Redesigning a minibinder against a fimbrial-type adhesion domain

The target was a fimbrial-type adhesion domain-containing protein, and the binder was a helical miniprotein of 78 residues.

Target sequence: MKTLSLLLALTSLSAGATDVTLNIEGNIYDTTCQVDSASQNMVVDLGQAVASDFKDIGDTGPWKNFDLKLTNCPPTLTAATISVDGPRDTDHPFKFANSGTAKGVALELADRLDYIVLAPEARFSVVIDAGTHTADFPMAARYYATALPVTAGTFNSVVQATFTYQ

Starting binder sequence: MEEKLKEMKEEMEEYLEKLKEENGGELPEEYKGYDPDLDDPEDLVDFMELMYHFTDDEELKEKMKKVLKEYREWKKKQ

Here is the predicted structure of the unmutated complex.
Amino acid sequence: MKTLSLLLALTSLSAGATDVTLNIEGNIYDTTCQVDSASQNMVVDLGQAVASDFKDIGDTGPWKNFDLKLTNCPPTLTAATISVDGPRDTDHPFKFANSGTAKGVALELADRLDYIVLAPEARFSVVIDAGTHTADFPMAARYYATALPVTAGTFNSVVQATFTYQ
Amino acid sequence: MEEKLKEMKEEMEEYLEKLKEENGGELPEEYKGYDPDLDDPEDLVDFMELMYHFTDDEELKEKMKKVLKEYREWKKKQ
């Protein structure tokens, strides 16, 4: 008859404490879009114009197209609004001033949705693309004759853009 | 084109009077800083473009957009 070896197991009863791993997750997100890097300090070159081609107040150069872009828009946003502002022309305060040496010309801005002119403090809205989370503000700029004679010189106009969201 | 601009001027003037009544007898700040001659078509169009971006009246906004588009096309033919 083989004697059974009784192994005395010291059962330390860890009171059946079940360890639970809590995974606490969440999201910290922005409430605004990111301005595309090419749009942050964009330079629009209107090109050269001949002063004598501006014969009447309200004569213009050709439109120069450009876009301002927003990226990484939060998925809760559906629309973005741009507001443009800057120094006003003294003869035509609905146009942006030239800080360069050319006289009698100002900057005229427009949207390219309906080619409505954007005076200082004007705004327009676009839909944020739900698939790409981007917004595109199609715009155009041109020379505008505000006084005669238009005189040759440099042209520089600084416009600030502010973005808001819905 | 002259008749359309005159009709639009009258609607714009009515809207501006309404804004003044709602704002203590003065235009809101976004309209200040320029005293347009609304009998001058150039000034009328400039002010209409400003008004287009600030007005919440969608019916007026659509009328102004149509007139501005027609004016631009008419001016190209001149």

The site on the target consisted mostly of loops. One patch comprised Arg88, His92, Pro93, Phe94 and Lys95. Another ran from Asp114 through a largely hydrophobic stretch, Tyr115 to Pro120, flanked by the strand residues Asp111 and Glu121 to Phe124. The starting binder laid its third helix across the site, with further contacts from helices 2 and 4.

All structures and outcomes described here are unverified predictions from a structural model, and none was measured. In each round a variant was compared with the incumbent, the best design up to that point.

Round 1. Glu42Asp shortened an acidic side chain in binder helix 3 that had no consistent contact with the target. The calculation rated the variant about level with the incumbent, which was retained. The complex could not be placed reliably, but little effect would be expected from a conservative change at an unengaged position.

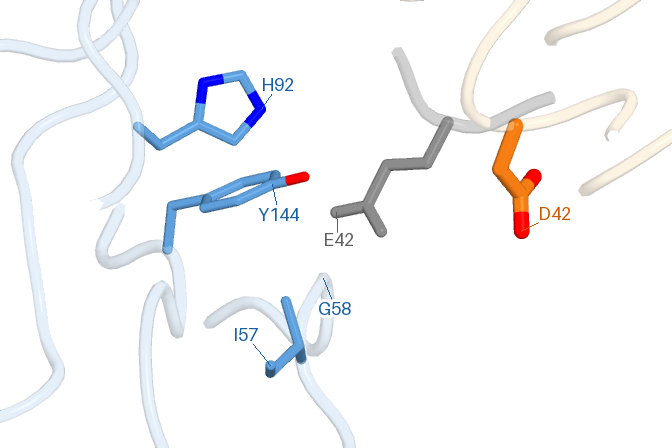
Glu42Asp near target Ile57, Gly58, His92 and Tyr144, with the old side chain in gray, the new one in orange and target residues in blue. Only one of the repeated predictions is pictured each time, with dashes for its possible hydrogen bonds; the discussion ignores those that don't recur across predictions.

Round 2. Tyr34Thr + Arg72Met altered helices 2 and 4. Binder Tyr34 had rested on target Pro93 and Phe94, while binder Arg72 had lain against target Tyr115 and hydrogen-bonded to the backbone of Asp114 and Tyr115. Predicted binding was essentially unchanged, and the pair was dropped. With no dependable pose, the contacts did not explain why replacing both residues cost so little.

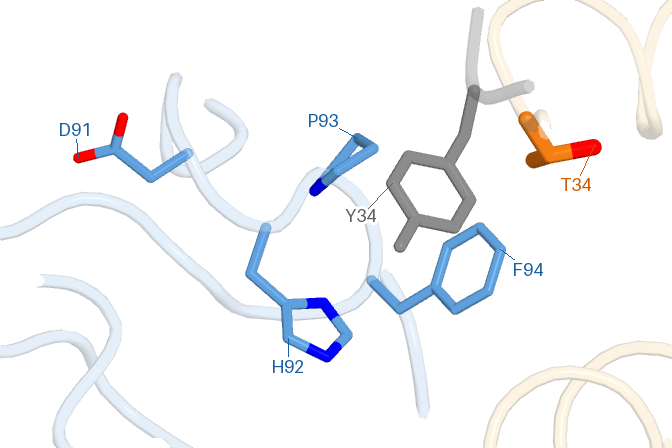
Tyr34Thr beside target Asp91, His92, Pro93 and Phe94.

Round 3. Glu49Phe put an aromatic ring in helix 3, where the glutamate had touched target Val117 and sat near the like charge of target Glu108. By the model, the variant was about as likely to bind as the incumbent, and it was not kept. Its pose was uncertain. Any relief of charge repulsion may have been offset by the difficulty of fitting a bulky ring.

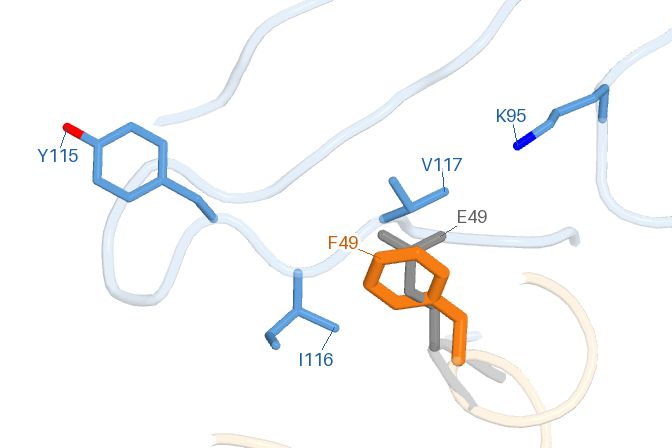
Glu49Phe with target Lys95, Tyr115, Ile116 and Val117.

Round 4. Glu30Ile + Tyr34Ile introduced two branched hydrophobic residues into helix 2. Binder Glu30 had no stable partner, whereas Tyr34 covered target Pro93 and Phe94. The calculation disfavored the pair, which was discarded. No reliable complex emerged. Aromatic rings stack well on proline and phenylalanine, but the loss of this ring had been tolerated in round 2, so it was unlikely to be the whole explanation.

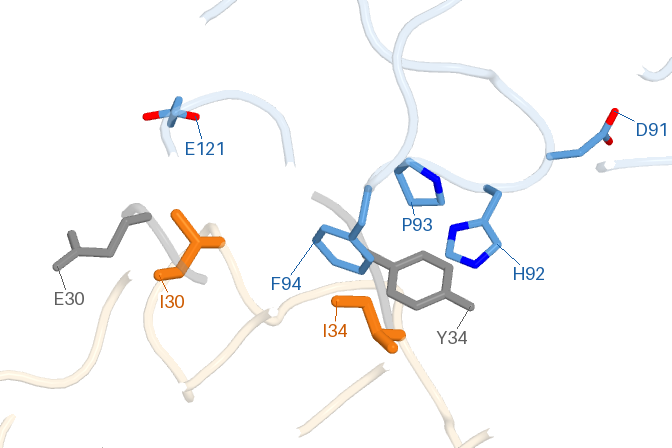
Glu30Ile + Tyr34Ile with target Asp91 to Phe94 and Glu121.

Round 5. Gly33Val added a side chain in helix 2, where the glycine had only grazed target Pro93. The change made no appreciable difference to predicted binding and was set aside. The valine did settle against target Arg88 and Pro93, which suggested that extra contact at this edge of the site was worth little.

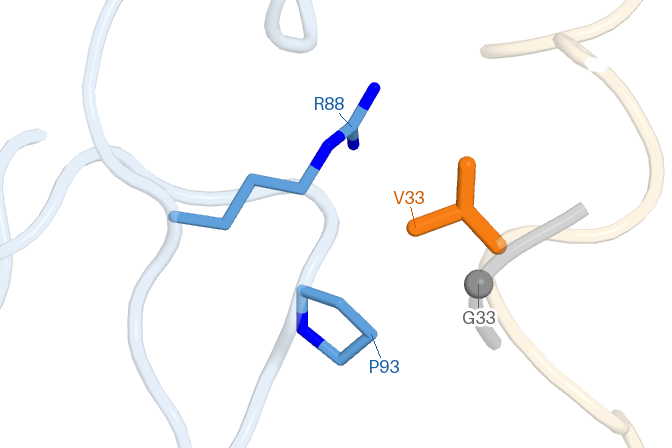
Gly33Val beside target Arg88 and Pro93.

Round 6. Asp46Gln replaced a helix 3 carboxylate, which hydrogen-bonded to target His92 and touched Phe94, with a longer, neutral amide. The calculation had no real preference, so the aspartate stayed. The glutamine still met target Phe94 but bonded to Tyr144 instead of His92, apparently trading one polar contact for another of similar value.

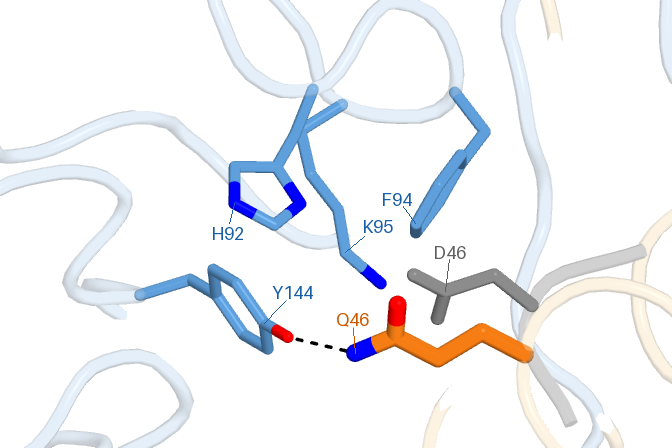
Asp46Gln among target His92, Phe94, Lys95 and Tyr144.

Round 7. Tyr34Trp enlarged the binder ring that lay on target Pro93 and Phe94. Binding was predicted to remain about the same, and the incumbent stood. The tryptophan kept both partners. Elsewhere, binder Tyr31 gained contact with target Phe94 as binder Asp46 lost it, and binder Glu30 reached target Arg88 while nearing the negative charge of Glu121. These gains and losses may have cancelled.

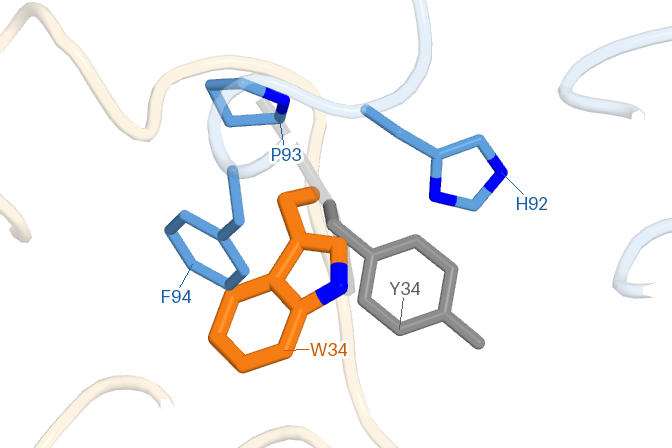
Tyr34Trp with target His92, Pro93 and Phe94, the old binder superimposed on the new pose.

Round 8. His53Pro changed a well-connected residue of helix 3. The histidine had nestled among target Ile116, Leu118 and Ala122 and hydrogen-bonded to the backbone of Val117 and Arg123. The variant was less likely to bind, by the model, and was rejected. Its pose was unresolved, but proline cannot supply those side-chain hydrogen bonds and tends to distort a helix, and either effect could have been responsible.

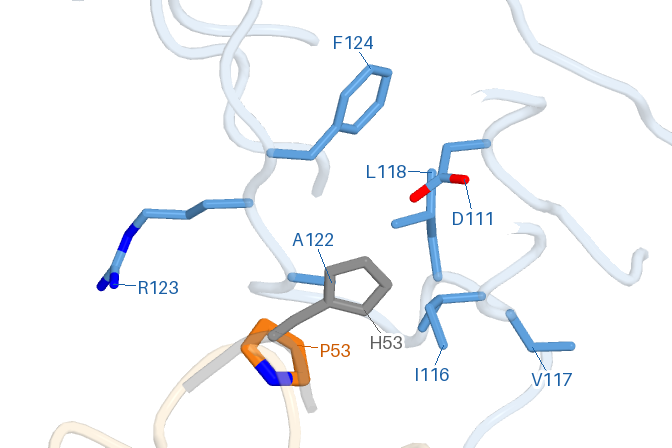
His53Pro amid target Asp111, Ile116 to Leu118 and Ala122 to Phe124.

Round 9. Tyr34Leu + Tyr52Val exchanged two binder rings for smaller aliphatic groups. The first had contacted target Pro93 and Phe94, and the second, in helix 3, had leaned on target Ile116. Together the changes were predicted to impair binding, and neither was kept. The model gave no trustworthy pose. Reduced cover of both hydrophobic patches was a plausible cause, although the two contributions could not be separated.

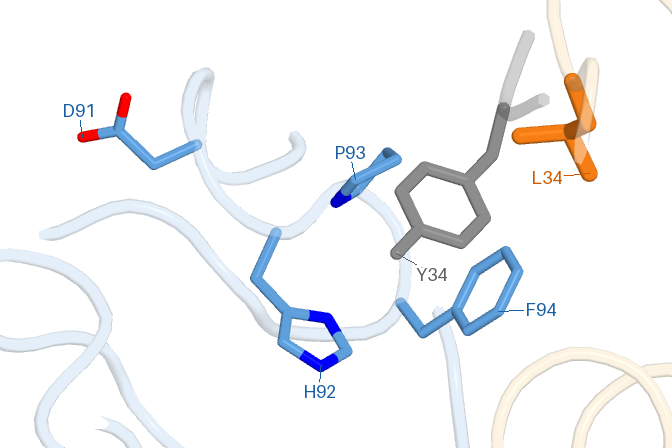
Tyr34Leu beside target Asp91, His92, Pro93 and Phe94.

Round 10. Phe54Lys + Lys65Ala replaced a helix 3 ring that lay against target Glu121 and a helix 4 lysine that formed a salt bridge with target Asp114. This combination was disfavored by the calculation and went no further. The new contacts could not be established. Alanine cannot form the salt bridge, but the lysine introduced at binder position 54 might equally have been at fault.

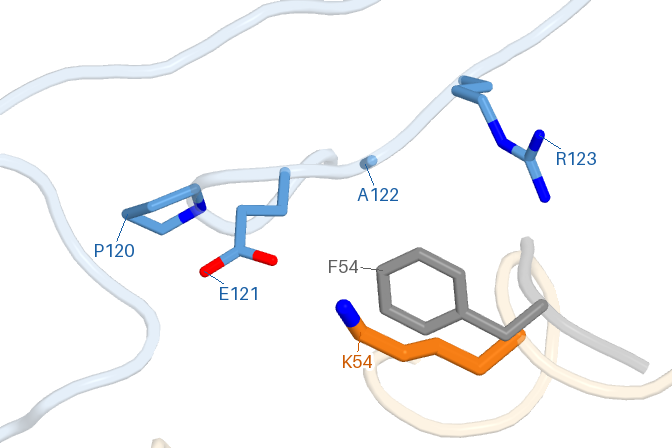
Phe54Lys with target Pro120, Glu121, Ala122 and Arg123.

Round 11. Glu49Ile + Leu50Val changed neighbors in helix 3 that had touched target Val117 and Phe94, respectively. The model judged binding less likely, leaving the incumbent in place. No convincing pose was found. Both new residues branch at the beta carbon, which suits helices poorly, so together they may have weakened the main binding helix.

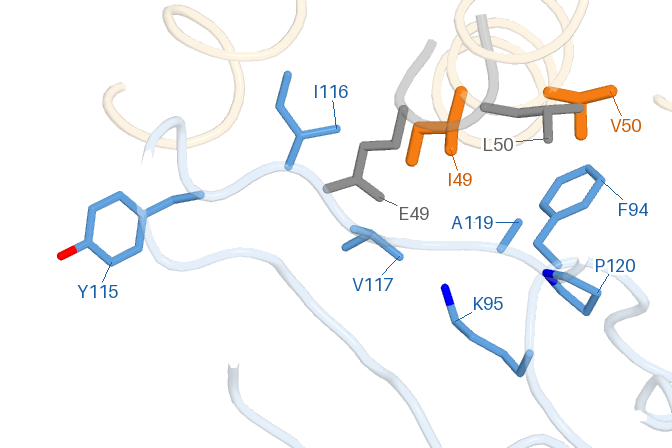
Glu49Ile + Leu50Val with target residues including Phe94, Ile116, Val117 and Pro120.

Round 12. Glu49Lys reversed the charge of the binder residue that touched target Val117 and lay near Glu108. The change was predicted to impair binding and was discarded. The pose was too uncertain to show why. Since neither removing the negative charge nor reversing it had helped, repulsion from target Glu108 was probably not a limiting factor.

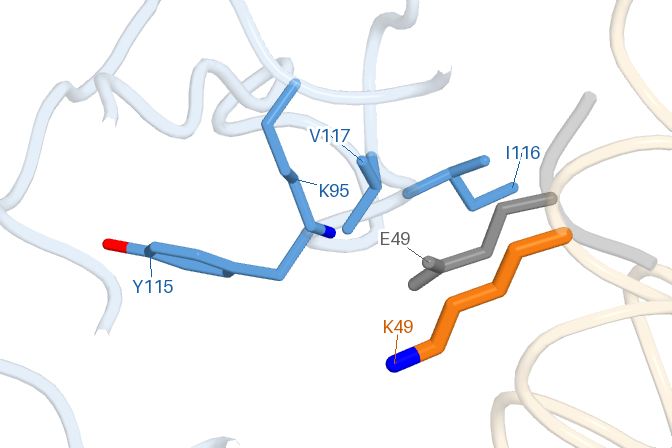
Glu49Lys with target Lys95, Tyr115, Ile116 and Val117.

Round 13. Leu50Gln substituted a polar amide for the helix 3 leucine that rested on target Phe94. The calculation strongly favored this variant, and it became the incumbent. The glutamine lay against both target His92 and Phe94. Binder Tyr31 also reached target Phe94, and binder Glu30 met target Arg88 while approaching the like charge of Glu121. Meanwhile binder Asp46 left target Phe94, and binder His53 lost its contact with target Ala122 and its bond to the Val117 backbone. The benefit may have come from a reseating of the whole interface, although these mixed shifts, several also seen in round 7, did not account for its size.

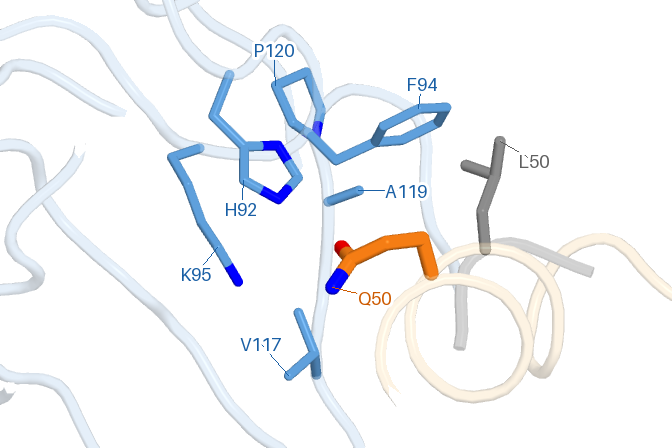
Leu50Gln among target His92, Phe94, Lys95, Val117, Ala119 and Pro120.

Round 14. Asp43Ile + Phe54Asn altered helix 3 of the design carrying Gln50. Binder Asp43 had no lasting target contact, while Phe54 now lay across target Ala119, Glu121 and Ala122. The pair was predicted to improve binding, and both changes were carried forward. Binder Ile43 remained unengaged, but Asn54 lay against target Arg123, hydrogen-bonded to the backbone of Glu121 and Arg123, and also bonded to Arg123 through its own backbone. Binder Asp46 and Phe47 gained contact with target Phe94, and binder Glu49 with target Ile116, while helix 2 gave up contacts with target Arg88, His92 and Phe94. A small amide can pair with exposed strand backbone as a phenyl ring cannot, which offered a plausible reason, though neither change was tested alone.

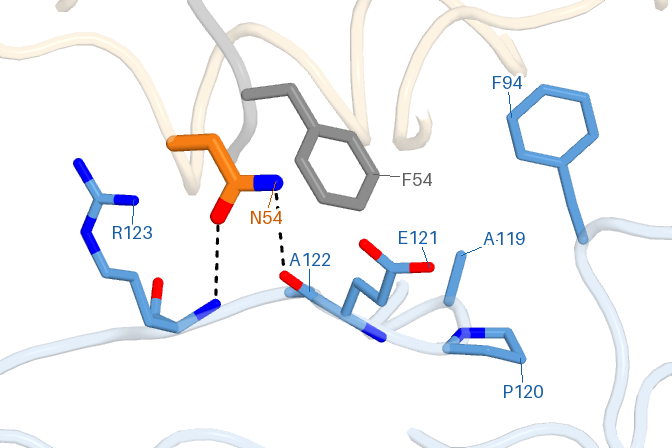
Phe54Asn with target Phe94 and Ala119 to Arg123.

Round 15. Glu30Asn + Asp46Phe removed two negative charges from the binder. Glu30 had been near target Glu121, and Asp46 had bonded to target His92 while touching Phe94. By the model, the variant was far less likely to bind, and it was rejected. Binder Asn30 only brushed target Glu121, and binder Phe46 pressed on target His92 and Phe94 without the hydrogen bond. Farther along the helix, binder Asn54 lost its bonds to the target backbone and its packing against Arg123. Because glutamine at position 46 had given up the His92 bond harmlessly in an earlier design, displacement of the helix by the bulky ring seemed a better explanation than that bond alone. A contribution from Glu30Asn could not be excluded.

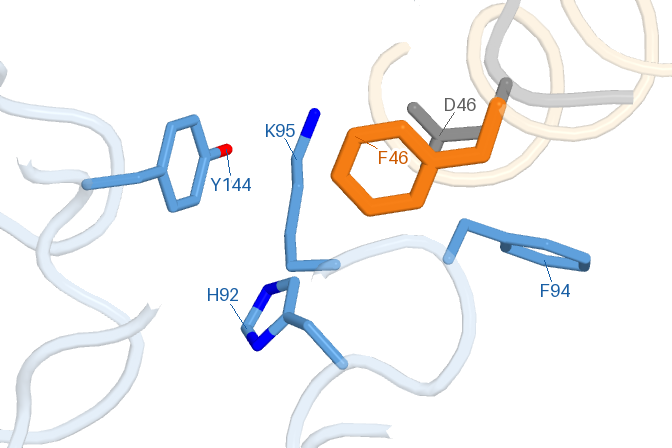
Asp46Phe among target His92, Phe94, Lys95 and Tyr144.

Round 16. Gln50Leu restored the original binder residue. In the incumbent, the glutamine touched target Phe94 and hydrogen-bonded to the backbone of Pro120. The reversion was favored by the calculation and was adopted. The leucine now sat on target Ala122 instead of its original partner, Phe94. Binder Tyr34 gained contacts with target Arg88 and Phe94, and binder Glu30 exchanged its proximity to target Glu121 for a salt bridge with Arg123. With Ile43 and Asn54 present, the binder probably sat differently enough to give leucine a suitable nonpolar partner. The preferred residue at one position could thus depend on the rest of the design.

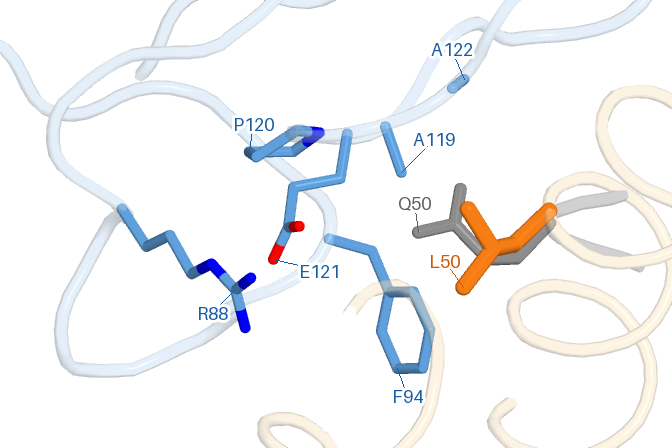
Gln50Leu with target Arg88, Phe94 and Ala119 to Ala122.

Round 17. Asn54Glu put a longer, charged side chain in place of the binder amide that bonded to the backbone of target Glu121 and Arg123. The change was predicted to impair binding severely, and the asparagine was retained. No reliable pose remained. A carboxylate cannot donate hydrogen bonds to backbone carbonyls, and it may also have been repelled by target Glu121.

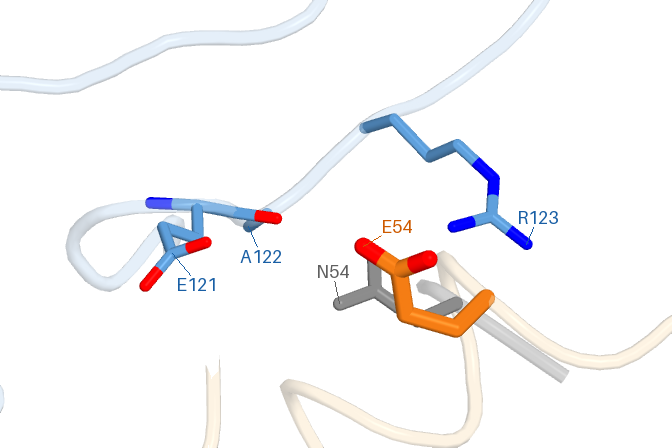
Asn54Glu with target Glu121, Ala122 and Arg123, the variant superimposed on the earlier design's pose.

The best design overall came from round 16. It differed from the start only by Asp43Ile + Phe54Asn, yet it was far more likely to bind, by the model, and its interface was predicted with confidence.

Final binder sequence: MEEKLKEMKEEMEEYLEKLKEENGGELPEEYKGYDPDLDDPEILVDFMELMYHNTDDEELKEKMKKVLKEYREWKKKQ

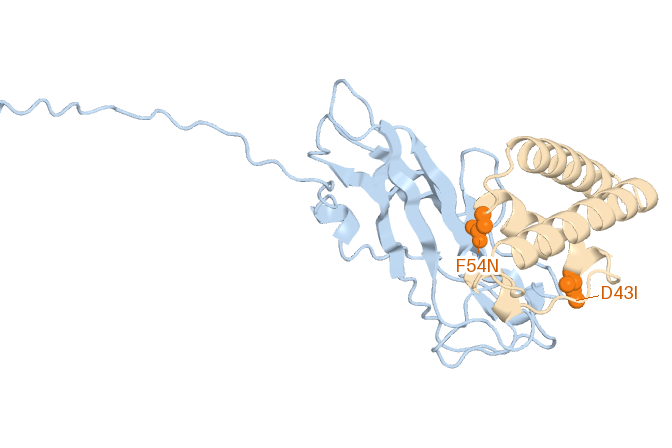
The final complex, with the target in pale blue, the binder in pale orange and the side chains changed by Asp43Ile + Phe54Asn as orange spheres.

For this target, the predictions favored a binder that combined hydrophobic cover of the loops with hydrogen bonds to exposed backbone. At the center, binder position 54 was best served by a small neutral amide facing target Glu121 and Arg123. Beside it, binder His53 fitted among target Ile116, Leu118 and Ala122 while bonding to Asp111 and the loop backbone. Leucine was preferred at binder position 50 once Ile43 and Asn54 were present, and glutamine before that.

Around this center, the favored design covered target Phe94 with the aromatic binder residues Tyr34 and Phe47 and engaged target His92 through the small, polar Asp46. Binder Glu49, Tyr52 and Leu68 surrounded target Ile116. Acidic binder residues Glu30 and Asp56 paired with target Arg123, while the basic Lys65 and Arg72 held the target loop at Asp114, although most of these supporting residues were never tested singly. The predictions disfavored proline at binder position 53, lysine at 49 and especially glutamate at 54. On the weaker evidence of paired changes, they also argued against a bulky ring at 46, adjacent beta-branched residues at 49 and 50, and loss of the Tyr52 ring or the Lys65 salt bridge.